The starting design is a 125-residue nanobody modelled against a DUF6894 family protein from Aureimonas altamirensis. It sits with CDR3 spread over the target's strands, loops and helical surface, and CDR1 beside a run of charged helical residues. Every structure and outcome here is a model's prediction, not verified by measurement.

Target sequence: MPLYFFHVAGAVTINDDVGTVLADDHAACLTLVQSTAEVVKDAGDKFCPSAEVRASVVDRDGHSLMQLKLTLMPQRSAPSRR

Starting design: EVQLVESGGGLVEAGGSLRLSCVASGLTFSTKVMAWFRQVPGQEREFVSHISDDGGSTYYADSVKGRFTISRDNAKNAMYLQMNELKPDDTAVYYCAATYAPFSRQVRRENYPFWGQGTQVTVSS

Modelled complex:
């Protein structure tokens, strides 16, 4: 079973130097999505009003398999007049 | 807010046993990898043990392997450390820590975003 390495940056920063054995690339994709969702959920108020989380999975040869990026951007600014 | 609260520390004679507990709130406990670290004043936090989210995989630092047992109860949002055959070198503040599932074998403190306040364990000779 292949070895995968997961990295997260943004709300938390985690660099995986150990890796996790998973059945295949599809299992790695699901793990990336689920773990990134948990990171955003735990950030809560800290994710507002703007933030970015980048999460990636890499194989043991160093090839990037996929990246998930979540960006919260305010679309409305405060009035500039006082 | 996320809280990890350790208990069960105390004073014990060498060769004795202690059981530490960590109760979590403000996070989804059943999806987190849980770990124990320890710290002697003036030193960096040292990895002790971690346990996967479902409890199926455990890992121990060489200095405690065979003497310490990590476990968890997801229904109670709790993690435990059974410490047997304690030595004076085990004297430290013990910290509960948590991280996300793909990091189930992580031993570096930088990969754990959540920490408790610590509980003192003192082993006398």

Numbering runs sequentially along each chain, without an antibody scheme. In the binder's CDR3, Tyr100, Pro102 and Phe103 cover a largely nonpolar patch that includes target Phe6, Val8, Ile14 and Val39, while Gln106 and Arg108 meet target Asp16 and Asp17. In CDR1, Thr28, Thr31 and Lys32 face target Glu38, Lys41 and Asp42. All mutations are in the binder, and each trial builds on the best design so far, called the parent.

## Trial 1: Position 31

The p.Thr31Ser mutant is predicted to bind about as well as the parent, which is kept. Serine preserves the hydroxyl and the hydrogen bond to target Glu38 but loses threonine's packing against that residue, while binder Pro113 gains contact with target Ile14. The methyl group appears dispensable.

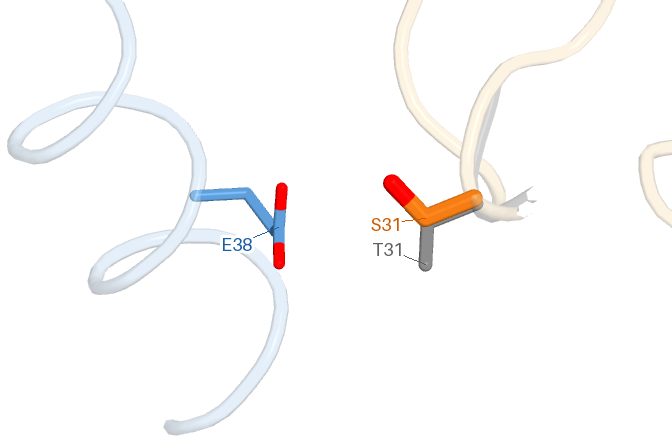
The p.Thr31Ser site beside target Glu38, with the old side chain gray, the new one orange and target residues blue. Throughout, dashed lines are the polar contacts of just the one model drawn; the text goes by what most predictions agree on, which may be fewer bonds.

## Trial 2: Positions 103 and 105

In the variant with p.Phe103Lys and p.Arg105Phe, predicted recognition of the target is far poorer, and the model finds no reliable placement. The parent's Phe103 lies against target Phe6, Val8, Ile14 and Asp16, and its Arg105 against Val18. A charge in that mostly nonpolar site is plausibly costly, but the mutations cannot be judged separately.

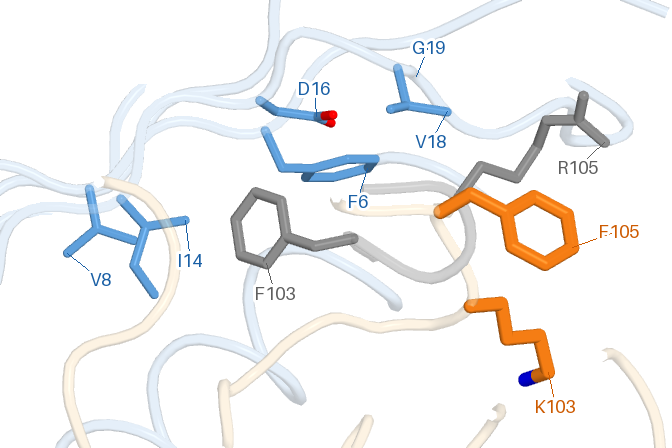
The p.Phe103Lys and p.Arg105Phe sites, with target Phe6, Val8, Ile14, Asp16 and Val18.

## Trial 3: Positions 105 and 106

Relative to the parent, p.Arg105Gly with p.Gln106Tyr greatly weakens the predicted association, leaving the binding mode uncertain. Both original side chains touch target Val18, and Gln106 hydrogen-bonds to target Asp16. Glycine removes one side chain and tyrosine replaces an amide with a bulky ring; either could unsettle the loop.

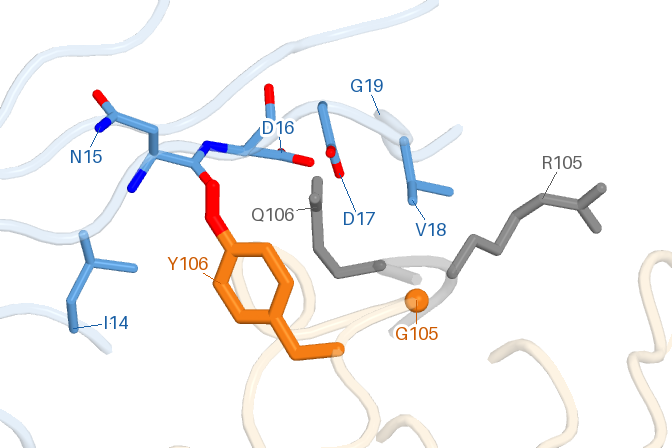
The p.Arg105Gly and p.Gln106Tyr sites, with target Asp16, Asp17 and Val18.

## Trial 4: Position 102

In the model, p.Pro102Ile seems to leave affinity roughly intact, so it is not adopted. Like proline, isoleucine rests against the target's Phe6, Thr31 and Ser35, and the backbone hydrogen bond to target Thr20 survives. Binder Thr31 loses its packing against target Glu38, at little apparent cost.

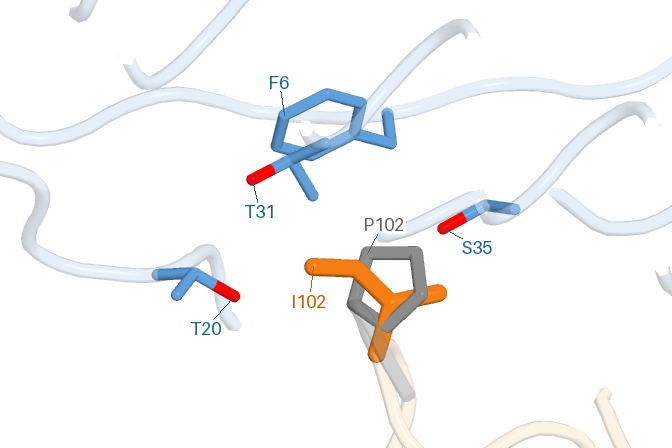
The p.Pro102Ile site among target Phe6, Thr20, Thr31 and Ser35.

## Trial 5: Positions 102, 105 and 111

Together, p.Pro102Thr, p.Arg105His and p.Asn111Phe are predicted to make a far poorer binder than the parent, with no dependable docking. They disturb contacts around target Phe6, Val18 and Ile14, respectively. Threonine's hydroxyl may suit the Phe6 ring poorly, but no single cause can be identified.

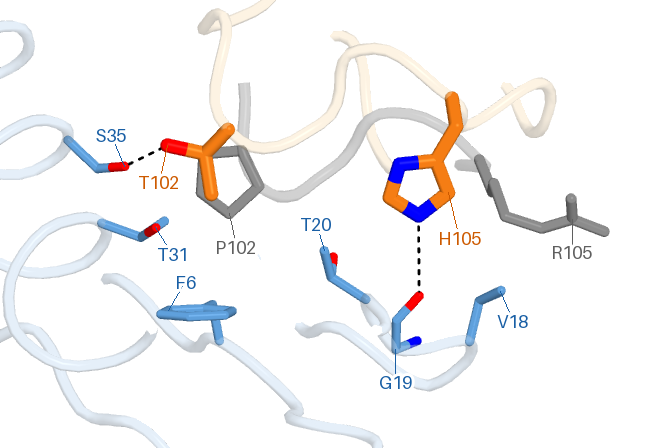
The p.Pro102Thr and p.Arg105His sites, with target Phe6, Val18, Thr20, Thr31 and Ser35.

## Trial 6: Positions 32 and 102

The mutant with p.Lys32Tyr and p.Pro102Val is expected to bind far less avidly than the parent, and cannot be placed with confidence. Binder Lys32 forms salt bridges with target Glu38 and Asp42, which neutral tyrosine cannot replace. Since valine resembles the isoleucine tolerated at 102, the lost charge is the likelier cause, though it is not tested alone.

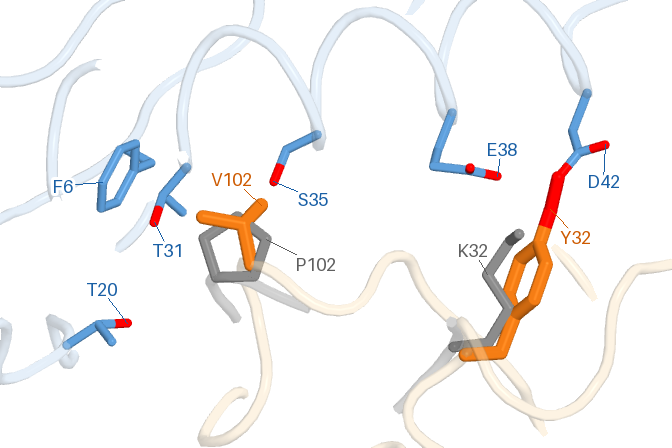
The p.Lys32Tyr and p.Pro102Val sites, with target Phe6, Thr20, Glu38 and Asp42.

## Trial 7: Position 106

In the p.Gln106Phe variant, computed recognition is far poorer, with no convincing complex. Phenylalanine could in principle cover target Val18, but it cannot supply glutamine's hydrogen bond to target Asp16. This single mutation, consistent with the earlier tyrosine, suggests that the site needs a slender polar side chain.

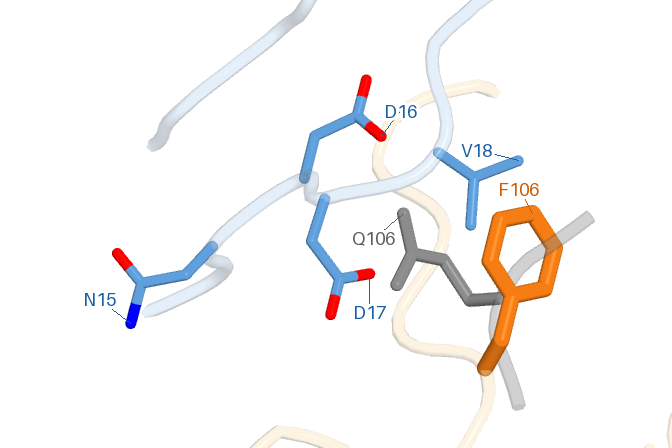
The p.Gln106Phe site beside target Asn15, Asp16, Asp17 and Val18.

## Trial 8: Positions 103 and 111

The pair p.Phe103Tyr and p.Asn111Gln strengthens the predicted association and becomes the new parent. Tyrosine keeps a ring against target Phe6, Ile14 and Asp16 and adds a hydrogen bond to the Phe6 backbone, though contact with Val8 goes. The longer glutamine still touches target Ile14 and now hydrogen-bonds to the backbone of target Asn15. Binder Arg105 loosens from target Val18. Either new bond, or both, could account for the gain.

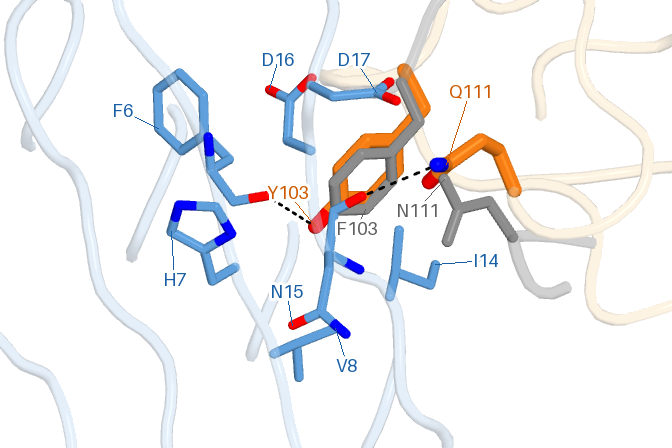
The p.Phe103Tyr and p.Asn111Gln sites, with target Phe6, Val8, Ile14, Asn15 and Asp16.

## Trial 9: Positions 31, 100 and 105

Combining p.Thr31Ser, p.Tyr100Phe and p.Arg105Gly seems to diminish modelled affinity, so the parent stays. Ser31 keeps the hydrogen bond to target Glu38, and position 105 only grazes target Val18 before and after. Phe100 gives up tyrosine's hydrogen bond and packing with target Asp42 but reaches Ile14, while binder Leu27 and Lys32 settle against Asp42. Elsewhere, binder Tyr103 loses its bond to the target's Phe6 backbone and binder Pro113 leaves target Val12. The lost hydrogen bonds may matter, but no one mutation can be blamed.

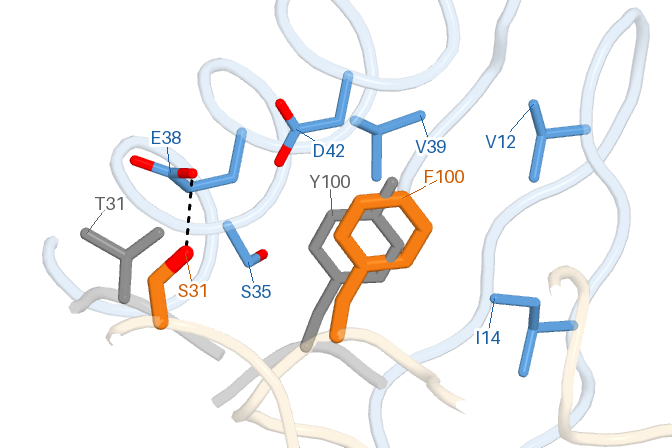
The p.Thr31Ser and p.Tyr100Phe sites, with target Ile14, Glu38, Val39 and Asp42.

## Trial 10: Positions 27 and 103

Against the parent, p.Leu27Arg with p.Tyr103Leu is predicted to give a far poorer binder, lacking a trustworthy placement. Leu27 only brushes target Asp42, whereas Tyr103 both packs against and hydrogen-bonds to target Phe6. Leucine offers neither ring nor hydroxyl, making 103 the stronger suspect, although the arginine may contribute.

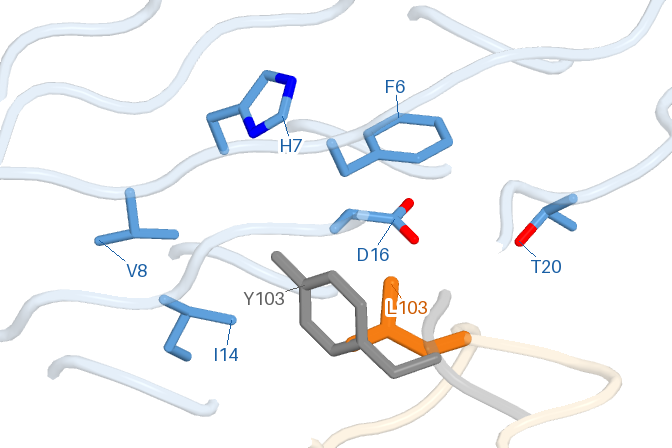
The p.Tyr103Leu site, with target Phe6, Val8, Ile14 and Asp16.

## Trial 11: Positions 27, 103 and 108

The mutant with p.Leu27Ile, p.Tyr103Arg and p.Arg108Lys should, by prediction, bind far less avidly, and again its position is unresolved. The change at 27 is conservative, and lysine retains the charge that Arg108 offers target Asp17, though with less reach. Arginine at 103 replaces the ring beside target Phe6 and Ile14 with a charge. Every variant lacking an aromatic ring there fares badly, but each carries other mutations.

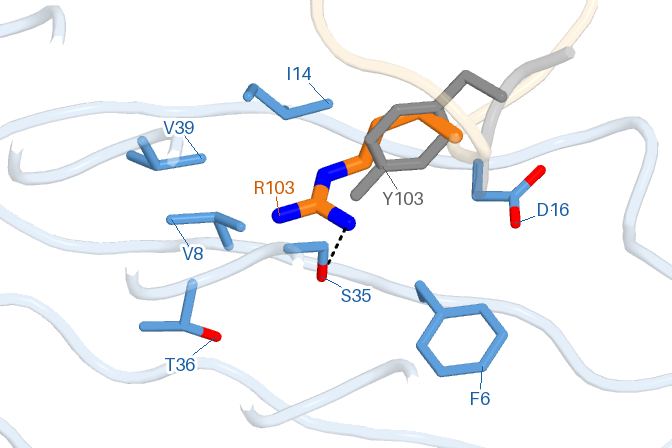
The p.Tyr103Arg site, with target Phe6, Val8, Ile14 and Asp16.

## Trial 12: Position 102

With p.Pro102Ile on the current parent, predicted recognition is poorer, and proline stays. Isoleucine keeps the contacts with the target's Phe6, Thr31 and Ser35, and binder Tyr100 gains one with target Ile14. This time, however, the backbone hydrogen bond to target Thr20 disappears with no new packing at 102 to offset it, which may explain the decline.

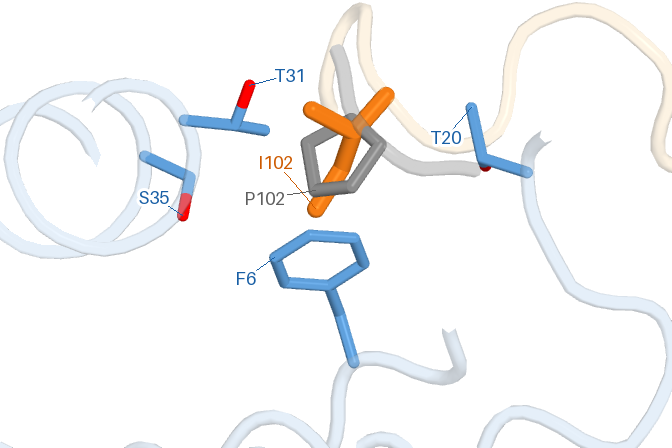
The p.Pro102Ile site, with target Phe6, Thr20, Thr31 and Ser35.

## Trial 13: Positions 56, 100 and 104

Relative to the parent, p.Gly56Asp, p.Tyr100Phe and p.Ser104Asn together strengthen the computed association, and all are carried forward. Asp56, in CDR2, makes no stable target contact, and Asn104 only skims target Val18. Phe100 again trades target Asp42 for Ile14, keeping Glu38 and Val39. Binder Leu27 and Lys32 close on Asp42, Arg105 returns to Val18, and Pro113 leaves Val12. Unlike in trial 9, binder Tyr103 keeps its hydrogen bond. Since p.Tyr100Phe appears in both trials, it cannot simply take the credit.

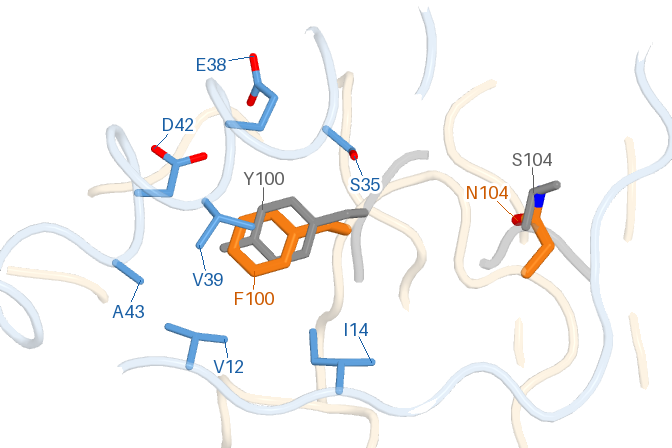
The p.Tyr100Phe and p.Ser104Asn sites, with target Ile14, Glu38, Val39 and Asp42.

## Trial 14: Position 100

On its own, p.Phe100Leu seems to diminish predicted affinity sharply, and no credible complex emerges. The parent's ring spans target Ile14, Glu38 and Val39. Leucine is also hydrophobic but is smaller and branched, so the site probably needs a broad, flat surface.

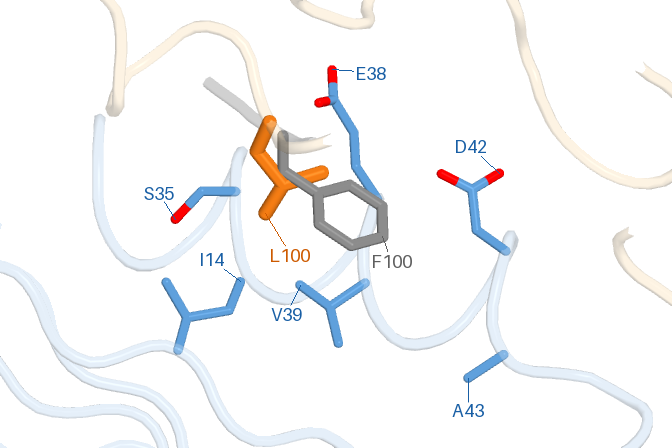
The p.Phe100Leu site, with target Ile14, Glu38, Val39 and Asp42.

## Trial 15: Position 102

Against this parent, p.Pro102Ile is predicted to make a better binder, and it is adopted. Proline here touches the target's Phe6 and Thr31; isoleucine adds packing against Thr20 and Ser35, apparently outweighing the lost backbone hydrogen bond to Thr20. The same mutation was neutral in trial 4 and harmful in trial 12, so its value depends on the rest of the binder.

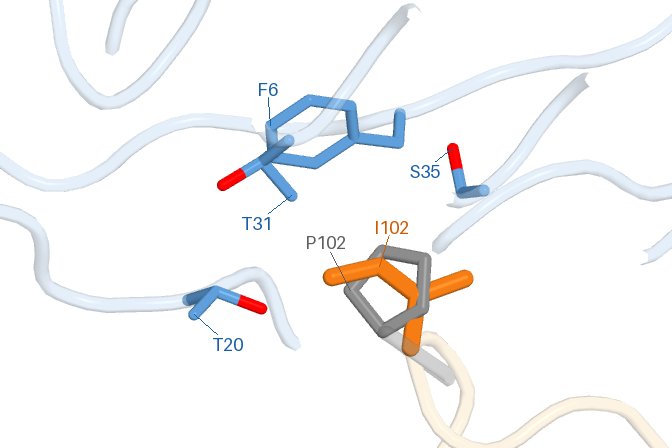
The p.Pro102Ile site surrounded by target Phe6, Thr20, Thr31 and Ser35.

## Trial 16: Position 31

The p.Thr31Ser mutant is expected to bind much as the parent does, and threonine is retained. Either residue hydrogen-bonds to target Glu38, again suggesting that the methyl adds little.

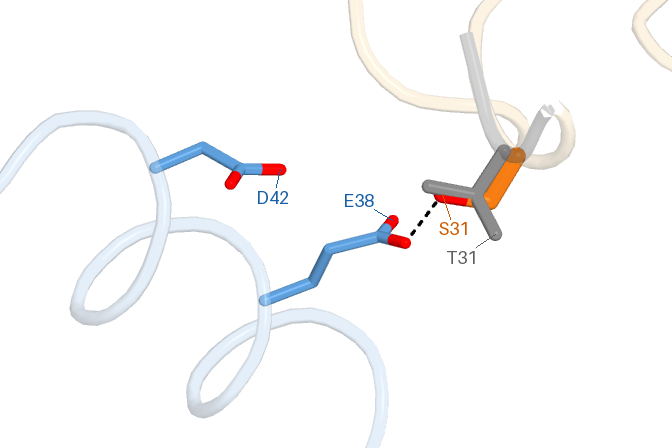
The p.Thr31Ser site, with target Glu38 and Asp42.

## The final design and the target's preferences

The best design comes from trial 15 and carries p.Gly56Asp, p.Tyr100Phe, p.Pro102Ile, p.Phe103Tyr, p.Ser104Asn and p.Asn111Gln. It is predicted to bind far better than the start, with a confidently modelled interface.

Final design: EVQLVESGGGLVEAGGSLRLSCVASGLTFSTKVMAWFRQVPGQEREFVSHISDDGDSTYYADSVKGRFTISRDNAKNAMYLQMNELKPDDTAVYYCAATFAIYNRQVRREQYPFWGQGTQVTVSS

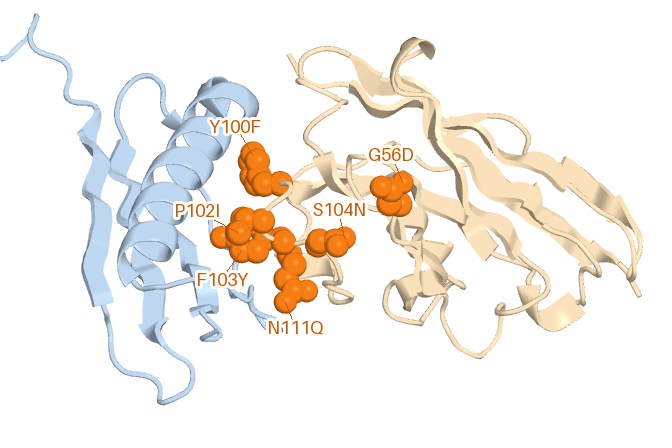
The whole final complex, with the target pale blue, the binder pale orange and side chains that differ from the start as orange spheres.

The predictions favor aromatic rings at binder positions 100 and 103, covering the target's Phe6, Ile14 and Val39, with tyrosine at 103 also bonding to the backbone. Position 102 suits a nonpolar residue, either proline or isoleucine according to context.

Around this core, they favor polar partners: binder Lys32 for target Glu38 and Asp42, Gln106 for Asp16, Arg108 for Asp17, Gln111 for the Asn15 backbone, and threonine or serine at 31 for Glu38. The clearest changes to avoid are leucine at 100 and phenylalanine at 106. Losing the ring at 103 or the charge at 32 also looks unfavorable, although that evidence comes only from combined mutations.